Biochemist: A phenylalanine on a strand of cysteine dioxygenase lies among the residues this 71-residue minibinder is modelled to cover. How does the binder meet it?

The target sequence: MESYESNPAEWMKYAQFDQYRYTRNLVDKGNGKFNLMILCWGEGHGSSIHDHTDSHCFMKILQGNLKETLFEWPGKKGTGAMTKKSERVLGENQCAYIHDSIGLHRVENTSHTESAVSLHLYSPAFDNCNTFDQRTGHKHKVKMTFYSQFGERTPGATAVSQENN

The starting binder: DDDIDEIMEEMLEEFIEDGERRLRERRENGSDDASVSSLLMFIRFAQSALRQVRRRRRRRRRRRRRRRRAQ

Predicted complex (target, then binder):
């Protein structure tokens, strides 16, 4: 492999898993310019279909595999099942990019036996996004919170307060 | 698509440059080793991602040239 391979010792303190839902773990705030975070996906964990609030999103797989499903933006009415554009599986050290101009996506760890870990860079930083109901296209604005920050568990954070993405 | 990869390349280059500047500042200010280590992790991952994006862009340019010649 010609590229840098992930080394768990470098990111393990940020990799905090929850039994029921994937977690968002803040690594660095980039002086307000970006958020760098590690997401941990237990077996079968997945996100909602969501946008990125006009921010650029870079994702790199550190461990395991993640399936990315792209969806088209729903029409103005927002009625009816959402249209899938494509899907792919990203493996260790692979990178992906998304911005609202490309569409919406869902990310899932479809393995029943292996966890997954991904590194995410958002520029600019944002703390809310919209999630979308696949059956109807209806959207809901959600506030995104962190399971941990700088390696420390956020007091009072729960799976319910962790938002998709 | 090459337009997307161009955006990624520019973003990653900017992040690496900014990260290296921040690393020098943290070392000069006596920041703890954990803070320096996490920034090094970020820089190295960004460098790896940049290499992948550049490789994809070169491959796309070669495919585009072959298609034009075949027409």
């Amino acid at each position: 492999m010609e590229s840098y391979e992930s080394n768990p010792a470098e990111w393990m303190k940020y990799a905090q898993f929850d039994q029921y839902r994937y977690t968002r773990n803040l690594v660095d705030k980039g002086n307000g310019k970006f958020n760098l975070m590690i997401l941990c996906w237990g077996e079968g964990h997945g996100s909602s279909i969501h946008d990125h609030t006009d921010s650029h999103c870079f994702m790199k797989i550190l461990q395991g595999n993640l399936k990315e499903t792209l969806f088209e933006w729903p029409g103005k009415k927002g009625t009816g099942a959402m249209t899938k554009k494509s899907e792919r599986v990203l493996g260790e050290n692979q990178c992906a990019y998304i911005h609202d101009s490309i569409g919406l996506h869902r990310v899932e760890n479809t393995s029943h036996t292996e966890s997954a870990v991904s590194l995410h860079l958002y520029s600019p930083a944002f703390d809310n996004c919209n999630t979308f109901d696949q059956r109807t296209g209806h959207k809901h604005k959600v506030k995104m919170t962190f399971y941990s920050q700088f390696g420390e568990r956020t007091p009072g954070a729960t799976a319910v307060s962790q938002e998709n993405n | 698509d090459d337009d997307i990869d161009e955006i990624m390349e520019e973003m990653l280059e900017e992040f690496i440059e900014d990260g290296e500047r921040r690393l020098r500042e943290r070392r000069e200010n006596g920041s703890d080793d954990a803070s320096v280590s996490s920034l090094l992790m970020f820089i190295r991952f960004a460098q790896s991602a940049l290499r992948q994006v550049r490789r994809r862009r070169r491959r796309r340019r070669r495919r585009r040239r072959r298609r034009r010649r075949a027409q």

Structural biologist: That is target F58, touched by M8, M11 and L12 of the binder's first helix and A49 of its second. Salt bridges reach target E10, D28 and K33. All structures and binding effects here are computed predictions, not experimental findings.

Biochemist: In the first round, does binding survive F45M and A49H intact?

Structural biologist: No, it is predicted to weaken. M45 keeps target K60 and L119, and H49 adds target C95, but the binder shifts and its M11 and L12 leave F58. Either mutation could be responsible.

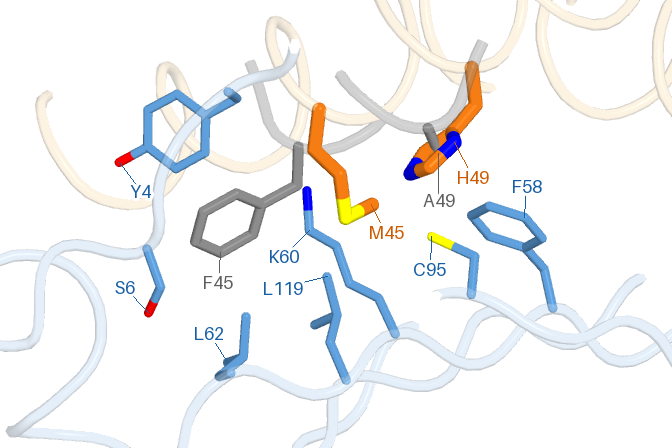
F45M and A49H, with old side chains gray, new ones orange, and target residues including F58, K60 and C95 blue. Throughout, dashed lines are the polar contacts of just the one model drawn; some don't hold up in repeat predictions, and the text doesn't count them.

Biochemist: Does L12E make this a better binder?

Structural biologist: No, a far worse one in the prediction, with no reliable placement. Leucine rests against target F58, where burying a charge is probably costly.

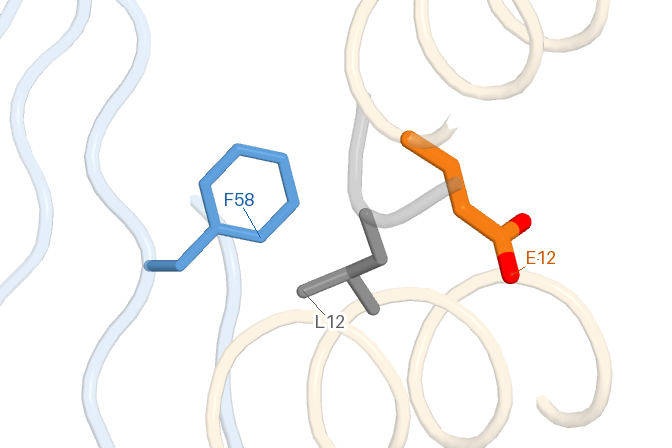
L12E beside target F58.

Biochemist: Might S48Y be expected to bind more poorly?

Structural biologist: Yes, poorer binding is expected. Serine hydrogen-bonds to target K60 and the Y4 backbone. Tyrosine gives up both bonds and takes over the target N93 backbone from binder Q52. Its extra packing apparently cannot compensate.

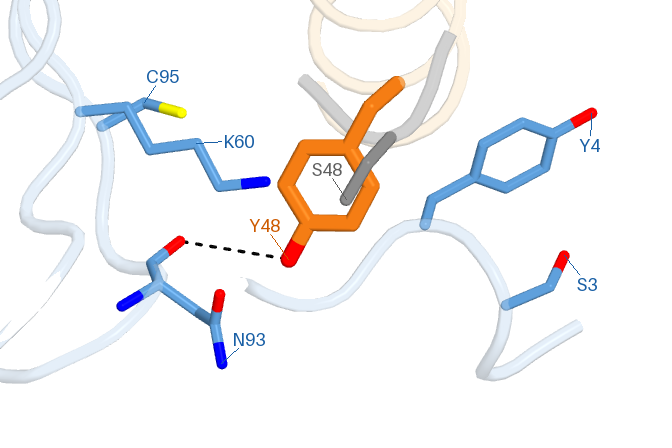
S48Y near target Y4, K60 and N93.

Biochemist: Is S48Y with R56L a stronger binder?

Structural biologist: No, it is predicted to be weaker than the parent sequence. Tyrosine again sacrifices serine's hydrogen bonds. Farther along the second helix, R56 only grazes target C95, and leucine finds no lasting partner.

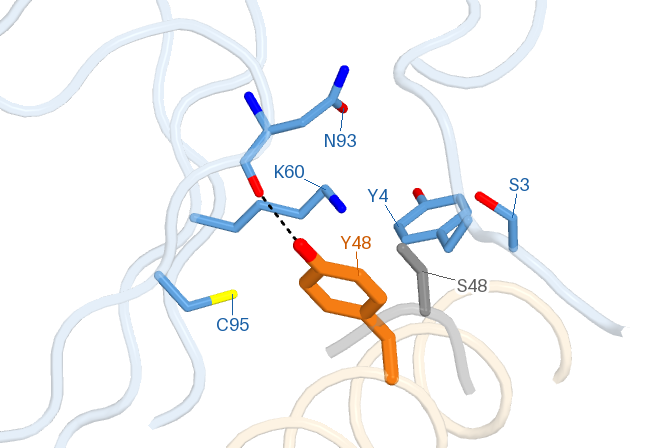
S48Y with target Y4, N93 and C95.

Biochemist: Does binding survive L12M and S38R?

Structural biologist: Yes, and it is predicted to improve, so both enter the parent sequence. M12 stays against target F58. Where serine hardly reaches the target, R38 lies against Y14, V27 and F150, hydrogen-bonds to the V27 backbone and forms a salt bridge with D28. That looks useful, though neither mutation is tested alone.

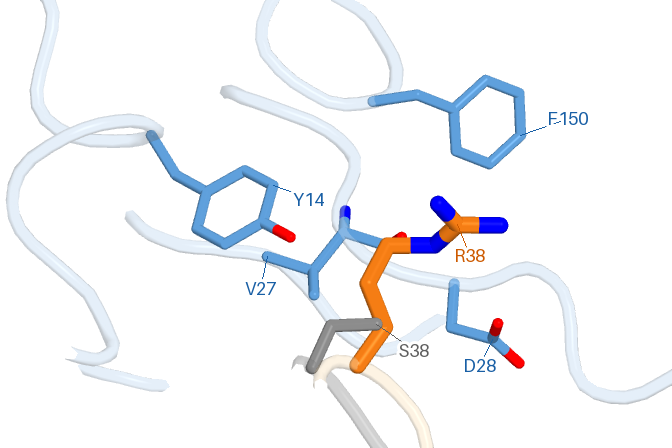
S38R among target Y14, V27, D28 and F150.

Biochemist: Do M11I and F45Y make a better binder?

Structural biologist: No, a much worse one, as modelled. Both positions lose target F58, and Y45 also exchanges target L121 for L62. Branching at 11 or a hydroxyl at 45 may disturb the hydrophobic fit.

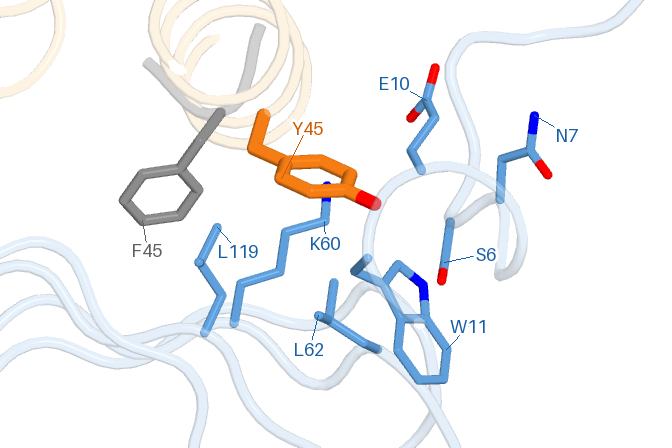
F45Y near target K60, L62 and L119.

Biochemist: Might I4Q with M11V bind more poorly?

Structural biologist: Yes, that is the prediction. Position 4 keeps target I102 but loses Y97, while position 11 keeps target F58 but loses H56. A polar glutamine and a shorter valine plausibly thin the first helix's packing.

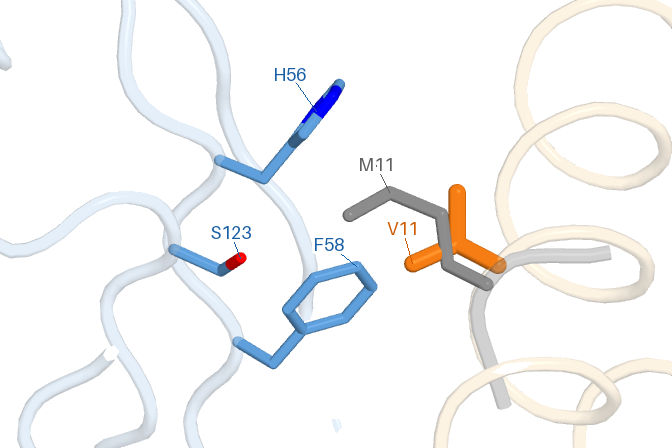
M11V beside target H56, F58 and S123.

Biochemist: Is the variant with R38V and M41F stronger?

Structural biologist: No, it is predicted to be far weaker, and its placement is too uncertain to describe. Valine cannot reproduce the salt bridge to target D28, and phenylalanine may crowd methionine's space by target W11 and Y14.

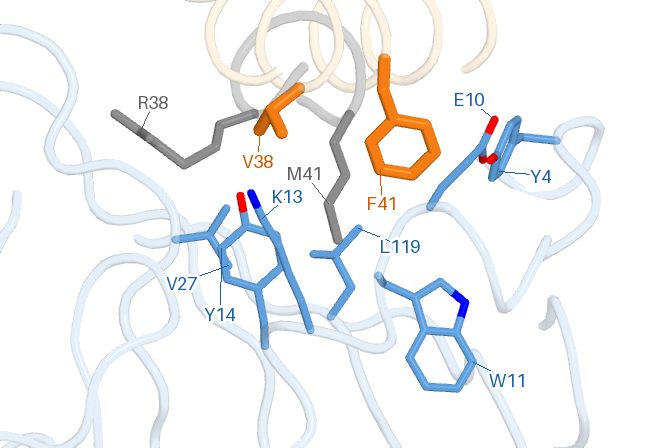
R38V and M41F with target W11, Y14 and V27.

Biochemist: Does binding survive M41I intact?

Structural biologist: Yes, and the prediction improves, so I41 joins the parent sequence. It retains target Y14 and trades W11, V27 and I38 for L36 and L119. A compact, branched side chain seems to suit those strand leucines.

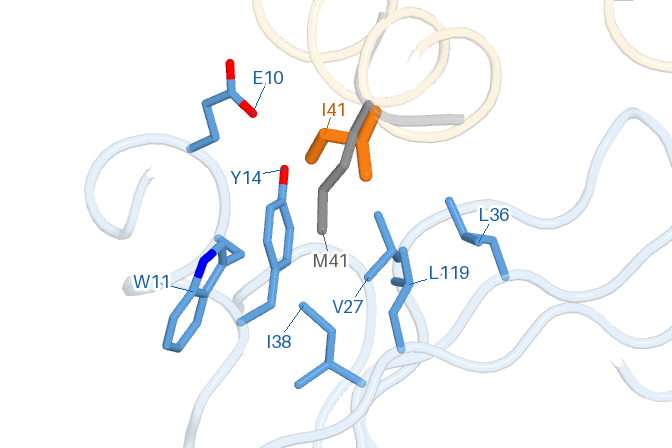
M41I among target Y14, L36 and L119.

Biochemist: Do M11V and F42Y improve the binder?

Structural biologist: No, predicted binding is far worse. V11 again loses target H56, while Y42 keeps phenylalanine's partners, target F34 and L121. The contacts hardly explain so large a drop.

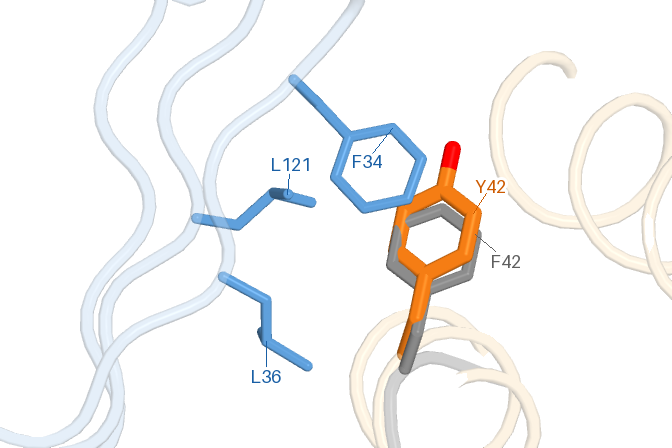
F42Y beside target F34, L36 and L121.

Biochemist: Might R38W with R44M bind more poorly?

Structural biologist: Yes, much poorer binding is expected, and no dependable arrangement emerges. These arginines pair with target D28 and E10, respectively. Neutral replacements cannot form those salt bridges, which may account for the loss.

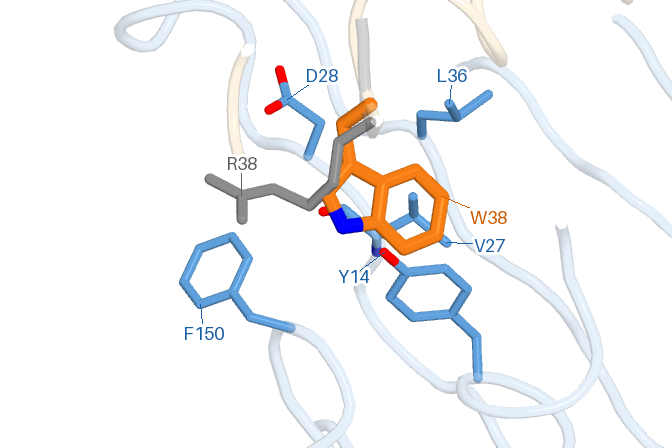
R38W, overlaid on the parent's pose, near target Y14, D28 and F150.

Biochemist: Is M11D with A49W a stronger binder?

Structural biologist: No, far weaker by prediction. Aspartate nearly loses touch with target H56 and F58. Tryptophan extends from alanine's partner, target C95, to F58, A96 and Y97, but binder Q52 loses its bond to the C95 backbone. Misplaced charge, excess bulk or both could be responsible.

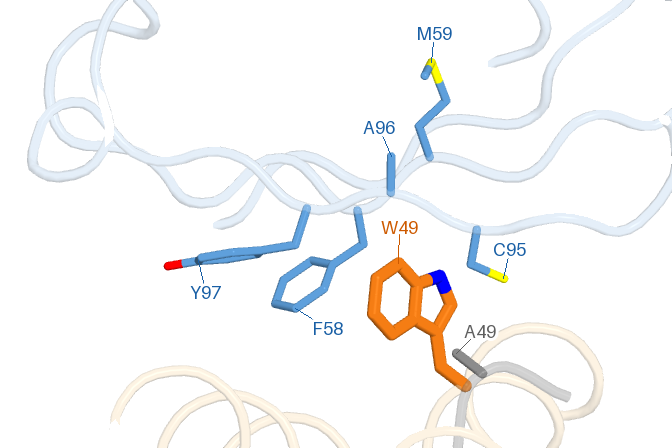
A49W near target F58, C95 and Y97.

Biochemist: Does binding survive F15N intact?

Structural biologist: No, modelled binding weakens sharply. This first-helix ring covers target F58, L121 and S123, whereas asparagine merely brushes target F34 and L121. The small polar group probably leaves that patch poorly filled.

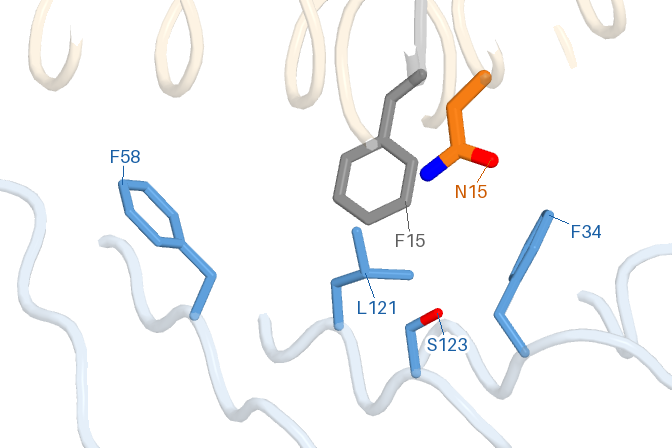
F15N with target F34, F58, L121 and S123.

Biochemist: Does pairing F15N with R44N make a better binder?

Structural biologist: No, it is predicted to be worse than the parent sequence, though less severely than F15N alone. N15 remains almost detached, and N44 keeps target Y4 but loses the E10 salt bridge. Binder I7 gains target Y97, but the milder loss has no clear explanation.

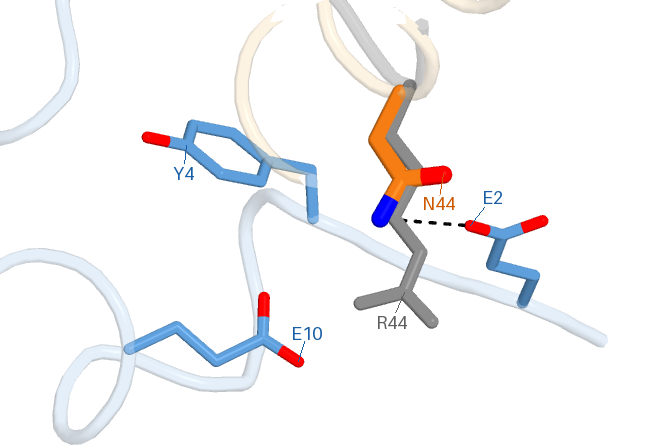
R44N near target E2, Y4 and E10.

Biochemist: Might S31A with F42Y bind more poorly?

Structural biologist: No, it is expected to bind better, and both are carried forward. Loop position 31 has no persistent target contact before or after, and Y42 retains target F34 and L121. Binder R22 gains packing against target G30 and F34, so the benefit may be indirect. Since F42Y also appears in a losing pair, tyrosine cannot simply take the credit.

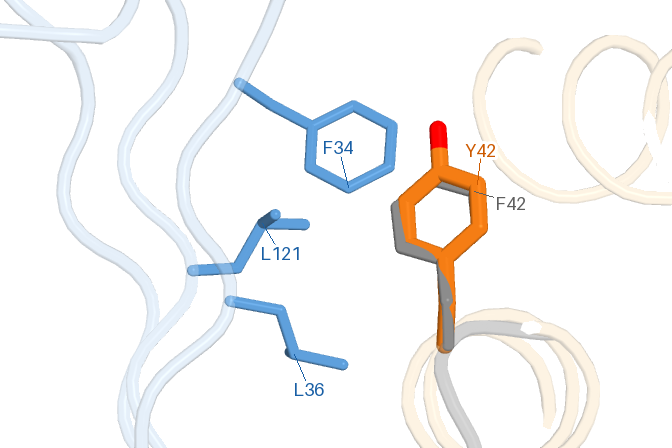
F42Y with target F34, L36 and L121.

Biochemist: Is M11V with R44N stronger?

Structural biologist: No, it is computed to be weaker. N44 replaces the salt bridge to target E10 with hydrogen bonds to target S6 and the Y4 backbone, while V11 once more loses target H56. The new bonds apparently do not cover the losses.

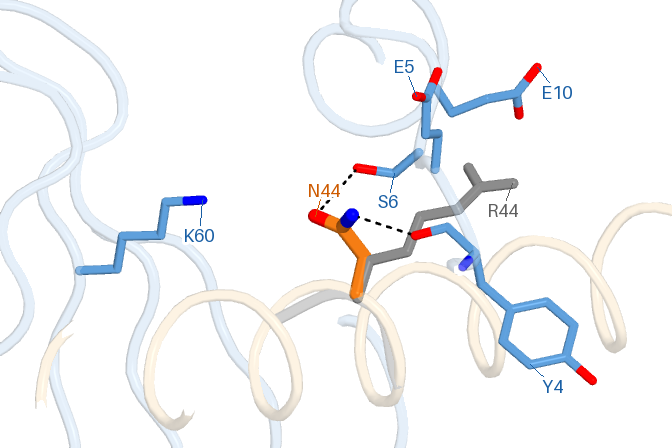
R44N beside target Y4, S6 and E10.

Biochemist: Does binding survive R67S intact?

Structural biologist: Yes, predicted binding is about the same. Near the second helix's end, neither side chain holds onto the target, and the parent sequence stays unchanged.

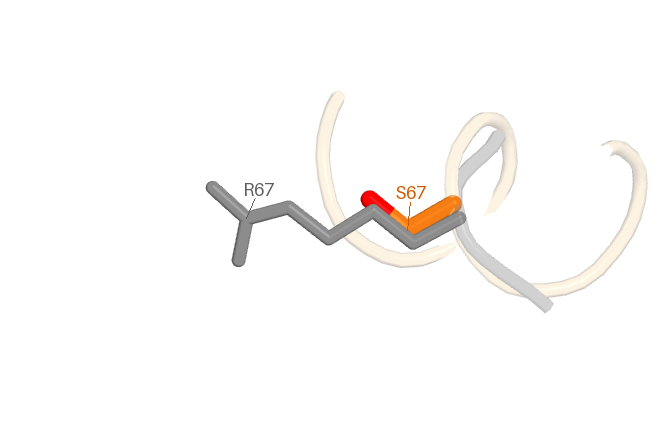
R67S, with no target residue close enough to show.

Biochemist: Which design is best overall?

Structural biologist: The one carrying L12M, S31A, S38R, M41I and F42Y. It is predicted to bind far better than the starting design, with a confidently modelled interface.

Its sequence: DDDIDEIMEEMMEEFIEDGERRLRERRENGADDASVSRLLIYIRFAQSALRQVRRRRRRRRRRRRRRRRAQ

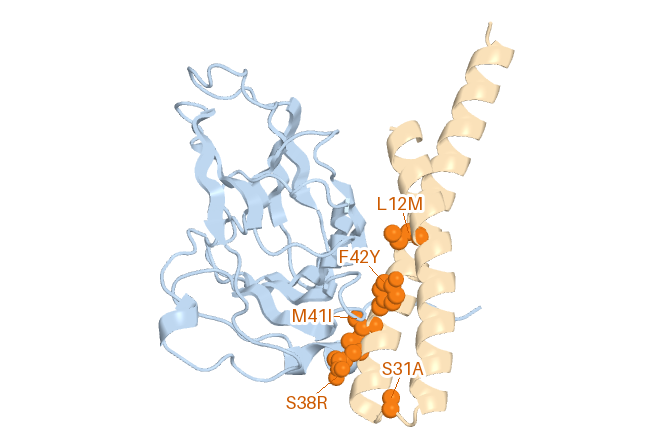
The final complex, with the target pale blue, the binder pale orange and side chains that differ from the start as orange spheres.

Biochemist: So what does this target want from a binder?

Structural biologist: The predictions favor hydrophobic cover around target F58, supplied by binder methionines at 8, 11 and 12 and phenylalanines at 15 and 45, with I4 and I7 against target Y97. On the second helix, they favor isoleucine at 41, an aromatic ring at 42 and a small hydrogen-bonding serine at 48. Arginines at 38 and 44 complement target D28 and E10.

They disfavor an acid at binder position 12, a small polar residue at 15 and tyrosine at 48. Replacing M11 or R38, or enlarging A49, also looks unfavorable, although that evidence comes only from paired mutations. Extra packing seems a poor bargain when it costs existing hydrogen bonds.